# Mutating a minibinder against a lipocalin-like protein

The target is a lipocalin-like domain-containing protein from Bacteroidota.

Target sequence: MKRIILIAAVCIISTNLFSQTYKLETIFSDKVSETYLSHWKVIESTEENNINTFSLWGYQLYFDDWAKGAYETKYFKGNAKETFRFLTEINQFSEEYKNEDKVVTHIQGVQVRTMKQLGFKYTLVYDKENKVVCMFNQKQWQEMLNQFISYCDEMRIDYKL

Starting binder sequence: MVSKESLEALQRLLEKDYDDLSEEDVLMKKIRLVAAFIRRHGVDKGKAFGFKVSKNKYAVVYKKNGYIIVAVVRVN

Predicted complex (target, then binder):
Amino acid sequence: MKRIILIAAVCIISTNLFSQTYKLETIFSDKVSETYLSHWKVIESTEENNINTFSLWGYQLYFDDWAKGAYETKYFKGNAKETFRFLTEINQFSEEYKNEDKVVTHIQGVQVRTMKQLGFKYTLVYDKENKVVCMFNQKQWQEMLNQFISYCDEMRIDYKL
Amino acid sequence: MVSKESLEALQRLLEKDYDDLSEEDVLMKKIRLVAAFIRRHGVDKGKAFGFKVSKNKYAVVYKKNGYIIVAVVRVN
Repeated sequence: MKRIILIAAVCIISTNLFSQTYKLETIFSDKVSETYLSHWKVIESTEENNINTFSLWGYQLYFDDWAKGAYETKYFKGNAKETFRFLTEINQFSEEYKNEDKVVTHIQGVQVRTMKQLGFKYTLVYDKENKVVCMFNQKQWQEMLNQFISYCDEMRIDYKL
Repeated sequence: MVSKESLEALQRLLEKDYDDLSEEDVLMKKIRLVAAFIRRHGVDKGKAFGFKVSKNKYAVVYKKNGYIIVAVVRVN
């Protein structure tokens, strides 16, 4: 009644009805933190304005329960070259300060910080409001960059500065 | 199997109006919500999620060959 569209079977066979079609490519994912590096790629469009961006983002639930509430966290958004620079600079920062705690920098306007706790070493990337962090060790940041490079090479996307 | 409560919560989130956001921002916000839901719970083959983007546009989100596909439908 007040629900216009339900989660249901949708038989959309003809693409002629669509003004835009996008494909979500997941470049990196971490299941524990529910954080993803994604590429939204337009496949087909008759519209002038199309989304074609890379995003580092998270989506988390309070108490692992949709009914208790959910929240989206946005850490970074950019084109391929901006994303390459962002990930490269994070990796350089992580390596340079790998043995230091609470070092703070800003990379493309995003707050980034080191954390050292009980022998574990992390680099924290803050969301736009500086309230929530995604937290990965050096190996995870390196893997994210490597998967980004591999994705761009496979897709023939020019990411080099 | 996805619980009834989780589906109902998703529907409430998808039915929200965001009068202060552009059409593009609404689309992206709801796409990310559905993508997060699919990643946690999956989606059966041949099933899809639908939501309103604007007065004249709806979106359908489904899985094809392991990829999440978003199709925007203009209703005139």

All structures and binding effects described here are computed predictions, not measurements.

1. What does lysine in place of Leu7 do in the binder's first helix? Prediction: the mutant ranks about the same. Neither side chain keeps a steady contact with the target, which probably explains why trading a hydrocarbon for a charge matters so little. The starting design remains the template, the best design so far, on which each mutant is built.

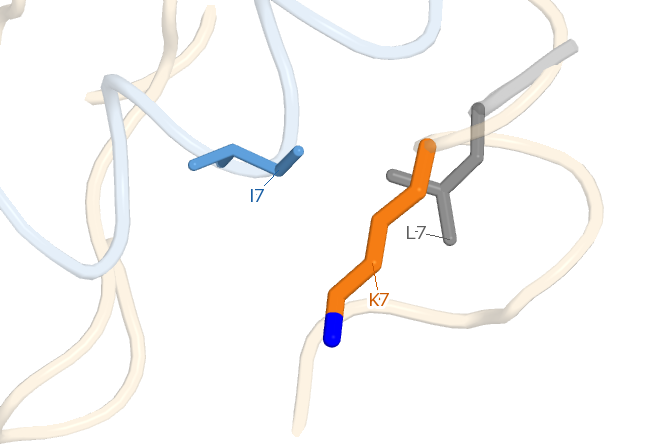
Lysine in place of binder Leu7 near target Ile7, with the old side chain gray, the new one orange and target residues blue. Throughout, dashed lines are the polar contacts of just the one model drawn; the text counts only contacts that most of the models share.

2. How does phenylalanine in place of Gln11, in the same helix, fare? Prediction: the modelled interface is essentially unchanged. Gln11 hydrogen-bonds to the target's Arg3 and rests against it. The ring cannot make that bond, but lies against Arg3 and Ile5, so the added packing may offset the loss. The template keeps glutamine.

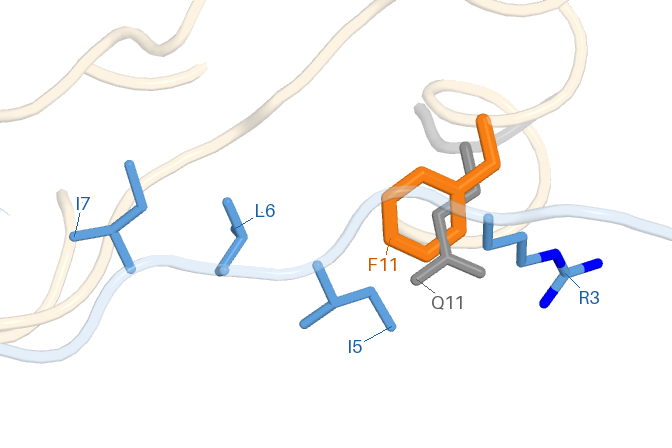
Phenylalanine in place of binder Gln11, with target Arg3, Ile5, Leu6 and Ile7.

3. What about methionine in place of Ile68, in the binder's third strand? Prediction: the mutant is less likely to bind, by the model. Ile68 pairs backbone to backbone with the target's Leu24 and nestles against it, whereas the mutant cannot be placed reliably. Isoleucine branches close to the backbone and favors strands, so flexible methionine may support the pairing less well. Ile68 stays.

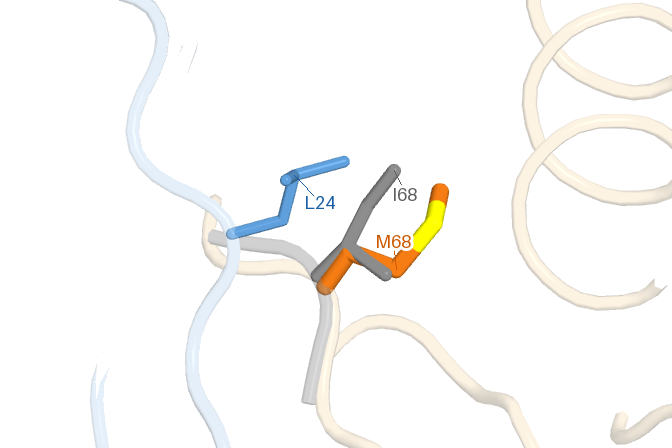
Methionine in place of binder Ile68, with target Leu24.

4. What happens with isoleucine in place of Glu15, asparagine in place of Phe37 and leucine in place of Ile68? Prediction: the modelled interface deteriorates sharply, leaving no trustworthy binding arrangement. In the template, Glu15 leans on the target's Arg3 and Phe37, in the second helix, on its Trp66. Asparagine gives up an aromatic surface, and leucine, like methionine, lacks isoleucine's branch near the backbone. The blame cannot be divided, and all three are dropped.

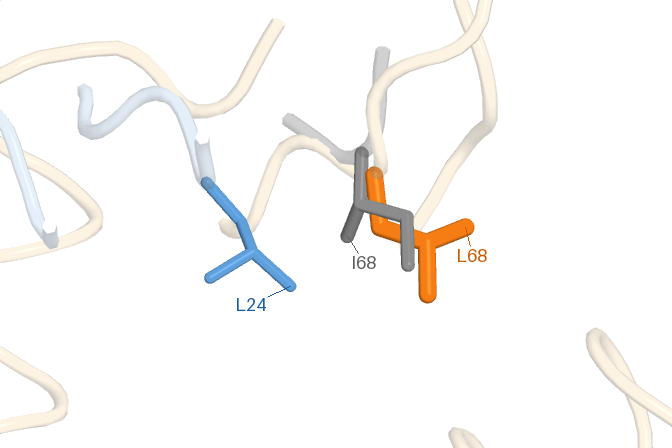
Leucine in place of binder Ile68, with target Leu24 and the mutant laid onto the earlier design's pose.

5. What comes of tryptophan in place of Ala9, isoleucine in place of Leu33 and arginine in place of Val72? Prediction: this mutant ranks far worse, and its position on the target is uncertain. Ala9 and Leu33 both touch the target's Trp66, with Leu33 also reaching Tyr59, while Val72 pairs with the backbone of target Ser19 and Gln20. Tryptophan could crowd its site, isoleucine suits helices less than leucine does, and arginine could unsettle the strand. None is tested alone, and none is kept.

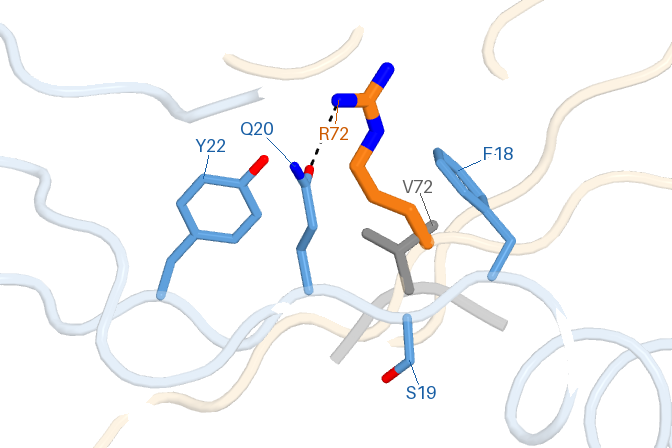
Arginine in place of binder Val72, with target Phe18, Ser19, Gln20 and Tyr22.

6. What is the effect of alanine in place of Arg40, in the second helix? Prediction: binding becomes much less likely, by the model, which finds no dependable fit. Arg40 forms salt bridges with the target's Glu34 and Asp64 and lies along Leu61 and Trp66. Alanine offers neither charge nor reach, so the result suggests that this arginine is an anchor. It stays in the template.

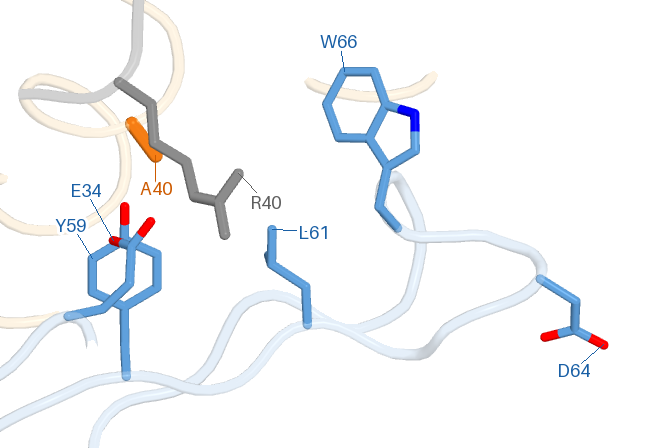
Alanine in place of binder Arg40, with target Glu34, Tyr59, Leu61, Asp64 and Trp66.

7. How about tryptophan in place of Phe37, alanine in place of Lys57 and asparagine in place of Tyr67? Prediction: the mutant ranks worse and has no reliable placement. Phe37 sits against the target's Trp66, Lys57 in the second strand only grazes its Glu47, and Tyr67 in the third strand lies along its Lys23. A bulkier ring at 37 or the missing ring at 67 might be responsible, but the effects cannot be separated. The template is unchanged.

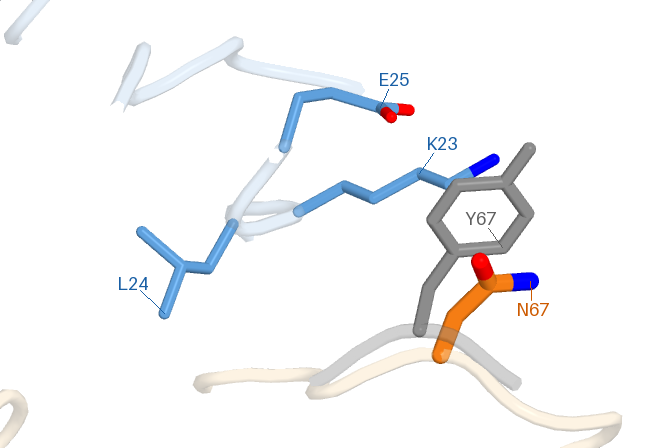
Asparagine in place of binder Tyr67, with target Lys23, Leu24 and Glu25.

8. What follows from methionine in place of Glu24, valine in place of Leu27 and valine in place of Ala36, all in the second helix? Prediction: the modelled interface deteriorates severely, with no convincing arrangement left. Glu24 touches the target's Ile51, Leu27 just brushes it, and Ala36 faces target Tyr59. Valine is a poor helix former and may be too bulky at 36, though losing the charge at 24 could also matter. All three are discarded.

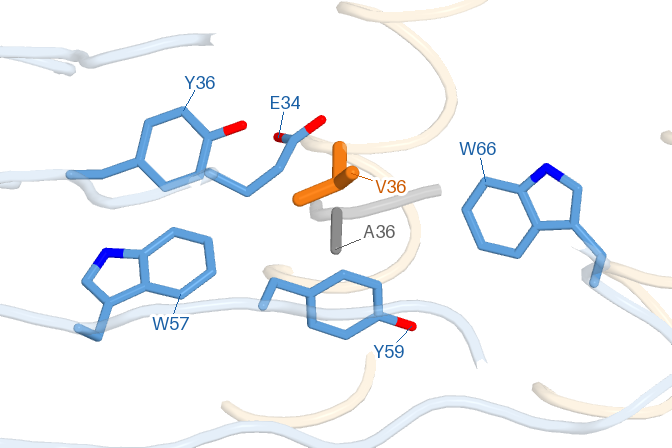
Valine in place of binder Ala36, with target Glu34, Tyr36, Trp57, Tyr59 and Trp66.

9. What does glutamine in place of Arg32, midway along that helix, do? Prediction: the modelled interface improves. Arg32 contacts the target's Trp57 and forms a salt bridge with Glu72, but also sits near the like charge of Lys74. Glutamine keeps the Trp57 contact, reaches Trp40 and hydrogen-bonds to Ser55, while binder Asp25 gains a salt bridge with target Lys77. A neutral polar group seems to suit this patch of mixed charges, bonding without repulsion. This mutant becomes the template.

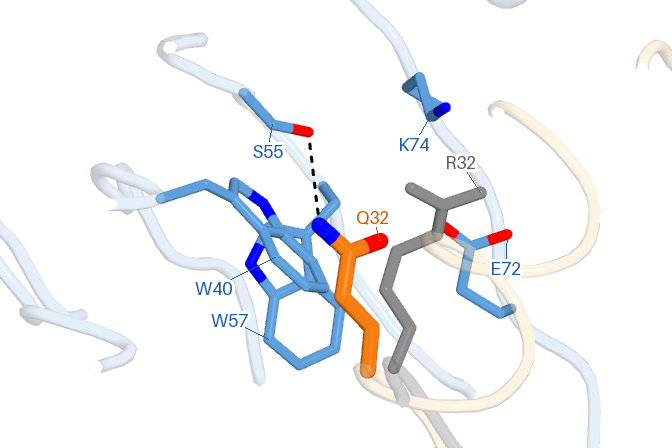
Glutamine in place of binder Arg32, with target Trp40, Ser55, Trp57, Glu72 and Lys74.

10. And arginine in place of Glu24? Prediction: the mutant is far less likely to bind, by the model, and cannot be positioned with confidence. Glu24 rests on the target's Ile51, with Lys77 nearby. Reversing the charge probably turns attraction to that lysine into repulsion. The earlier mutant with methionine here also lacked the acid, which is consistent with a preference for negative charge. Glu24 is retained.

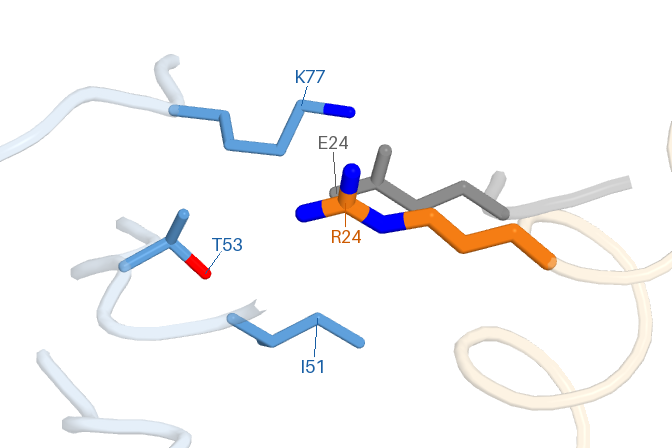
Arginine in place of binder Glu24, with target Ile51, Thr53 and Lys77.

11. What results from lysine in place of Glu5, valine in place of Ile31 and isoleucine in place of Lys47? Prediction: the mutant ranks far better. Position 5, in the first helix, only skims the target before and after, and Val31 keeps isoleucine's contact with target Trp40. Lys47, in a loop, grazes the target's hydrophobic Ile7, Ala8 and Val10, whereas isoleucine settles against Ile7. Binder Leu27, Leu33 and Tyr62 also gain packing against target Trp40, Tyr59 and Ile13, respectively, though some contacts elsewhere are lost. The hydrophobic match at 47 is a plausible contributor, but no mutation is isolated. All three enter the template.

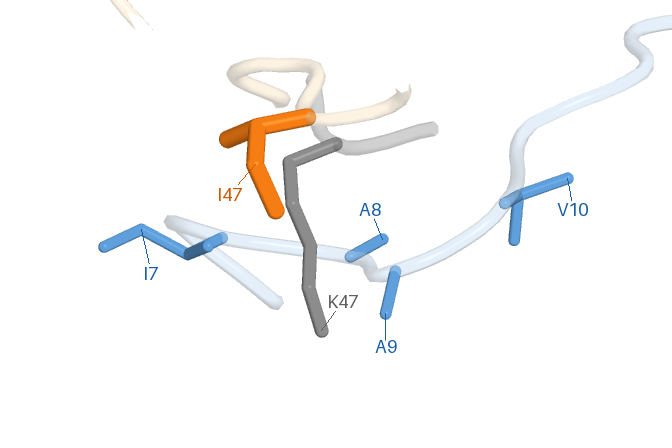
Isoleucine in place of binder Lys47, with target Ile7, Ala8, Ala9 and Val10.

12. What do glutamate in place of Leu13, glutamine in place of Glu15 and glutamate in place of Ala71 do together? Prediction: the ranking hardly moves. In the first helix, Glu13 loosens leucine's contact with target Ala70, and Gln15 loses a faint touch on Arg3 and Ile4. In the third strand, Glu71 gives up alanine's contact with target Phe18. The binder shifts, and its Val72 loses backbone bonding to Ser19 but gains packing against Tyr22. Gains and losses may cancel, and the template stands.

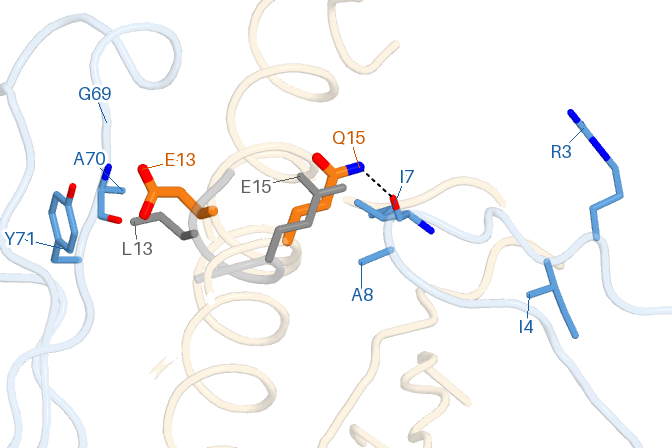
Glutamate in place of binder Leu13 and glutamine in place of Glu15, with target Arg3, Ile4, Ile7, Ala8, Gly69, Ala70 and Tyr71.

13. How does the binder fare with histidine in place of Ser6, lysine in place of Gln11 and tyrosine in place of Val70? Prediction: the modelled interface deteriorates greatly. Position 6 has no steady contact either way, and Lys11 loses the hydrogen bond to the target's Arg3, which may repel it. Tyr70 retains valine's backbone pairing with target Tyr22 and its contacts with Tyr22 and Trp40. The binder shifts and its Leu27 leaves Trp40, perhaps crowded by the larger ring, but the contacts do not fully explain the drop. None is carried forward.

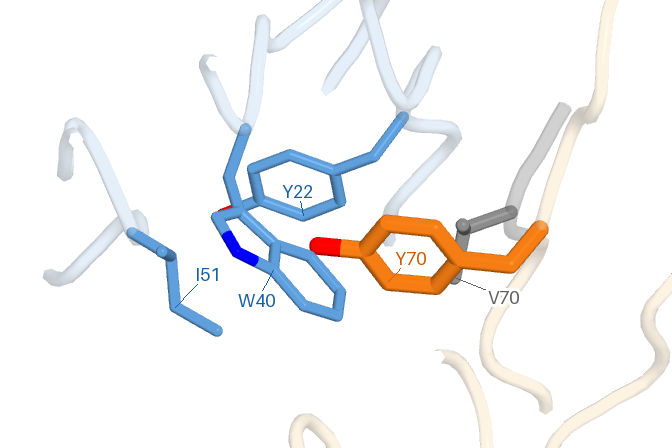
Tyrosine in place of binder Val70, with target Tyr22, Trp40 and Ile51.

14. What does glutamate in place of Ala71 do alone? Prediction: the mutant is about as likely to bind, by the model. This time glutamate keeps the contact with target Phe18 and adds a hydrogen bond to Thr21, while binder Tyr62 loses touch with Ile13. The position appears to have room for a longer polar side chain without profiting from it. Ala71 remains.

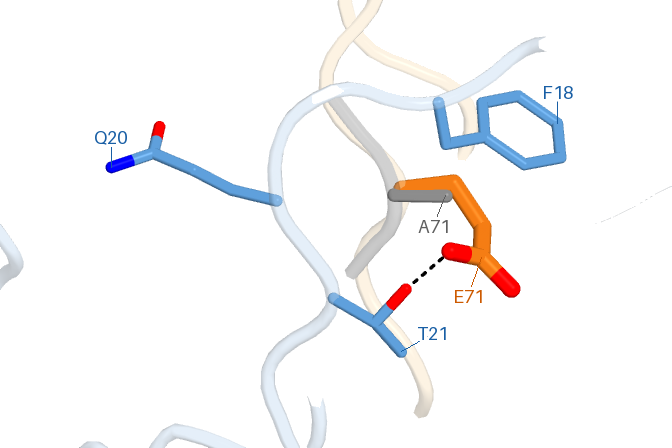
Glutamate in place of binder Ala71, with target Phe18, Gln20 and Thr21.

15. And glutamine in place of Glu15 by itself? Prediction: it ranks level with the template. Glu15 only brushes the target's Arg3 and Ile4, and glutamine makes no lasting contact, suggesting that this charge contributes little. Binder Tyr62 again parts from target Ile13, at no evident cost. The mutation is not kept.

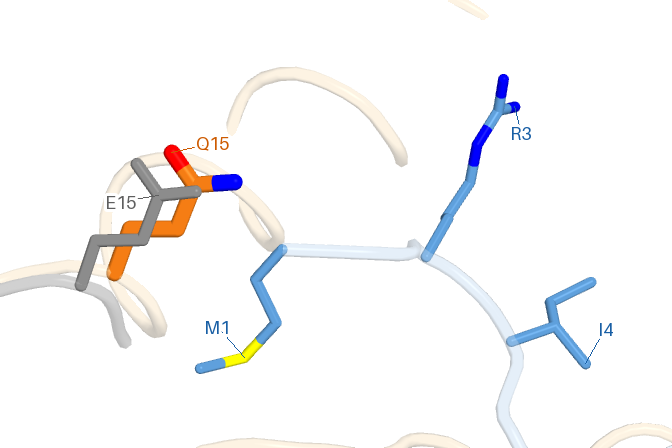
Glutamine in place of binder Glu15, with target Met1, Arg3 and Ile4.

16. What about alanine in place of Ser3, alanine in place of Leu27 and glycine in place of Ala36? Prediction: the modelled interface holds steady. Position 3, in the opening loop, has no stable contact. The smaller residues at 27 and 36 thin the packing against target Trp40 and against Trp57 and Tyr59, respectively. Meanwhile binder Glu24 gains a hydrogen bond to Thr53, and Gln32 trades its bond to Ser55 for one to Trp40, which may compensate. The template stays as it is.

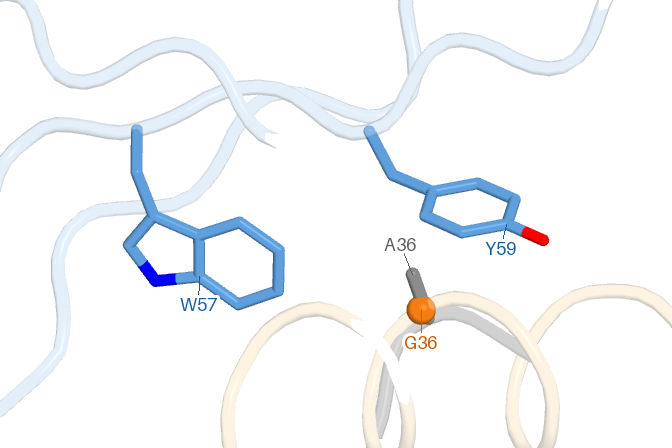
Glycine in place of binder Ala36, with target Trp57 and Tyr59.

The best design overall is mutant 11, which carries Lys5, Val31, Gln32 and Ile47. It ranks far better than the start, and its interface is predicted with confidence.

Final binder sequence: MVSKKSLEALQRLLEKDYDDLSEEDVLMKKVQLVAAFIRRHGVDKGIAFGFKVSKNKYAVVYKKNGYIIVAVVRVN

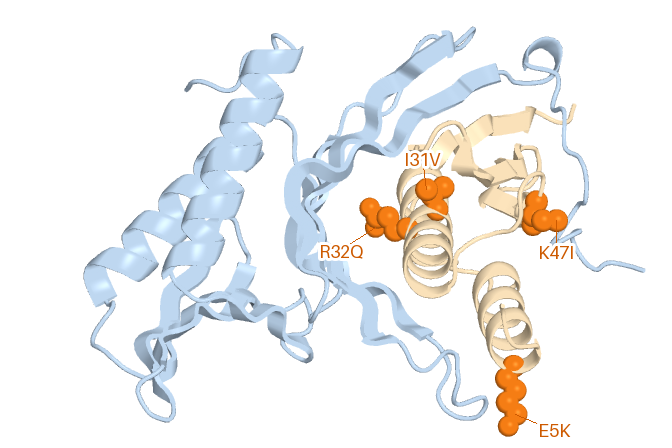
The final complex, with the target pale blue, the binder pale orange and side chains that differ from the start as orange spheres.

For this target, the predictions favor a binder that combines strand pairing with a closely fitted helix. Binder Ile68, Val70 and Val72 pair with the target's backbone between Ser19 and Leu24. Side chains that branch near the backbone look safest there, although only position 68 was tested alone. On the helix, hydrophobic Leu27, Met28 and Val31 cover target Trp40, while Leu33 and a small residue at 36 meet Tyr59. A hydrophobic residue at loop position 47 belongs to the favored combination.

The predictions also favor arginine at 40 for target Glu34, acids at 24 and 25 for target Lys77 and Lys74, and neutral glutamine at 32 between opposite charges. They argue against stripping the side chain from 40, placing positive charge at 24 or 32 and using methionine at 68, and more tentatively against extra bulk at 36 or 70. Positions 7, 11, 15 and 71 tolerate the single mutations tried, with no predicted gain.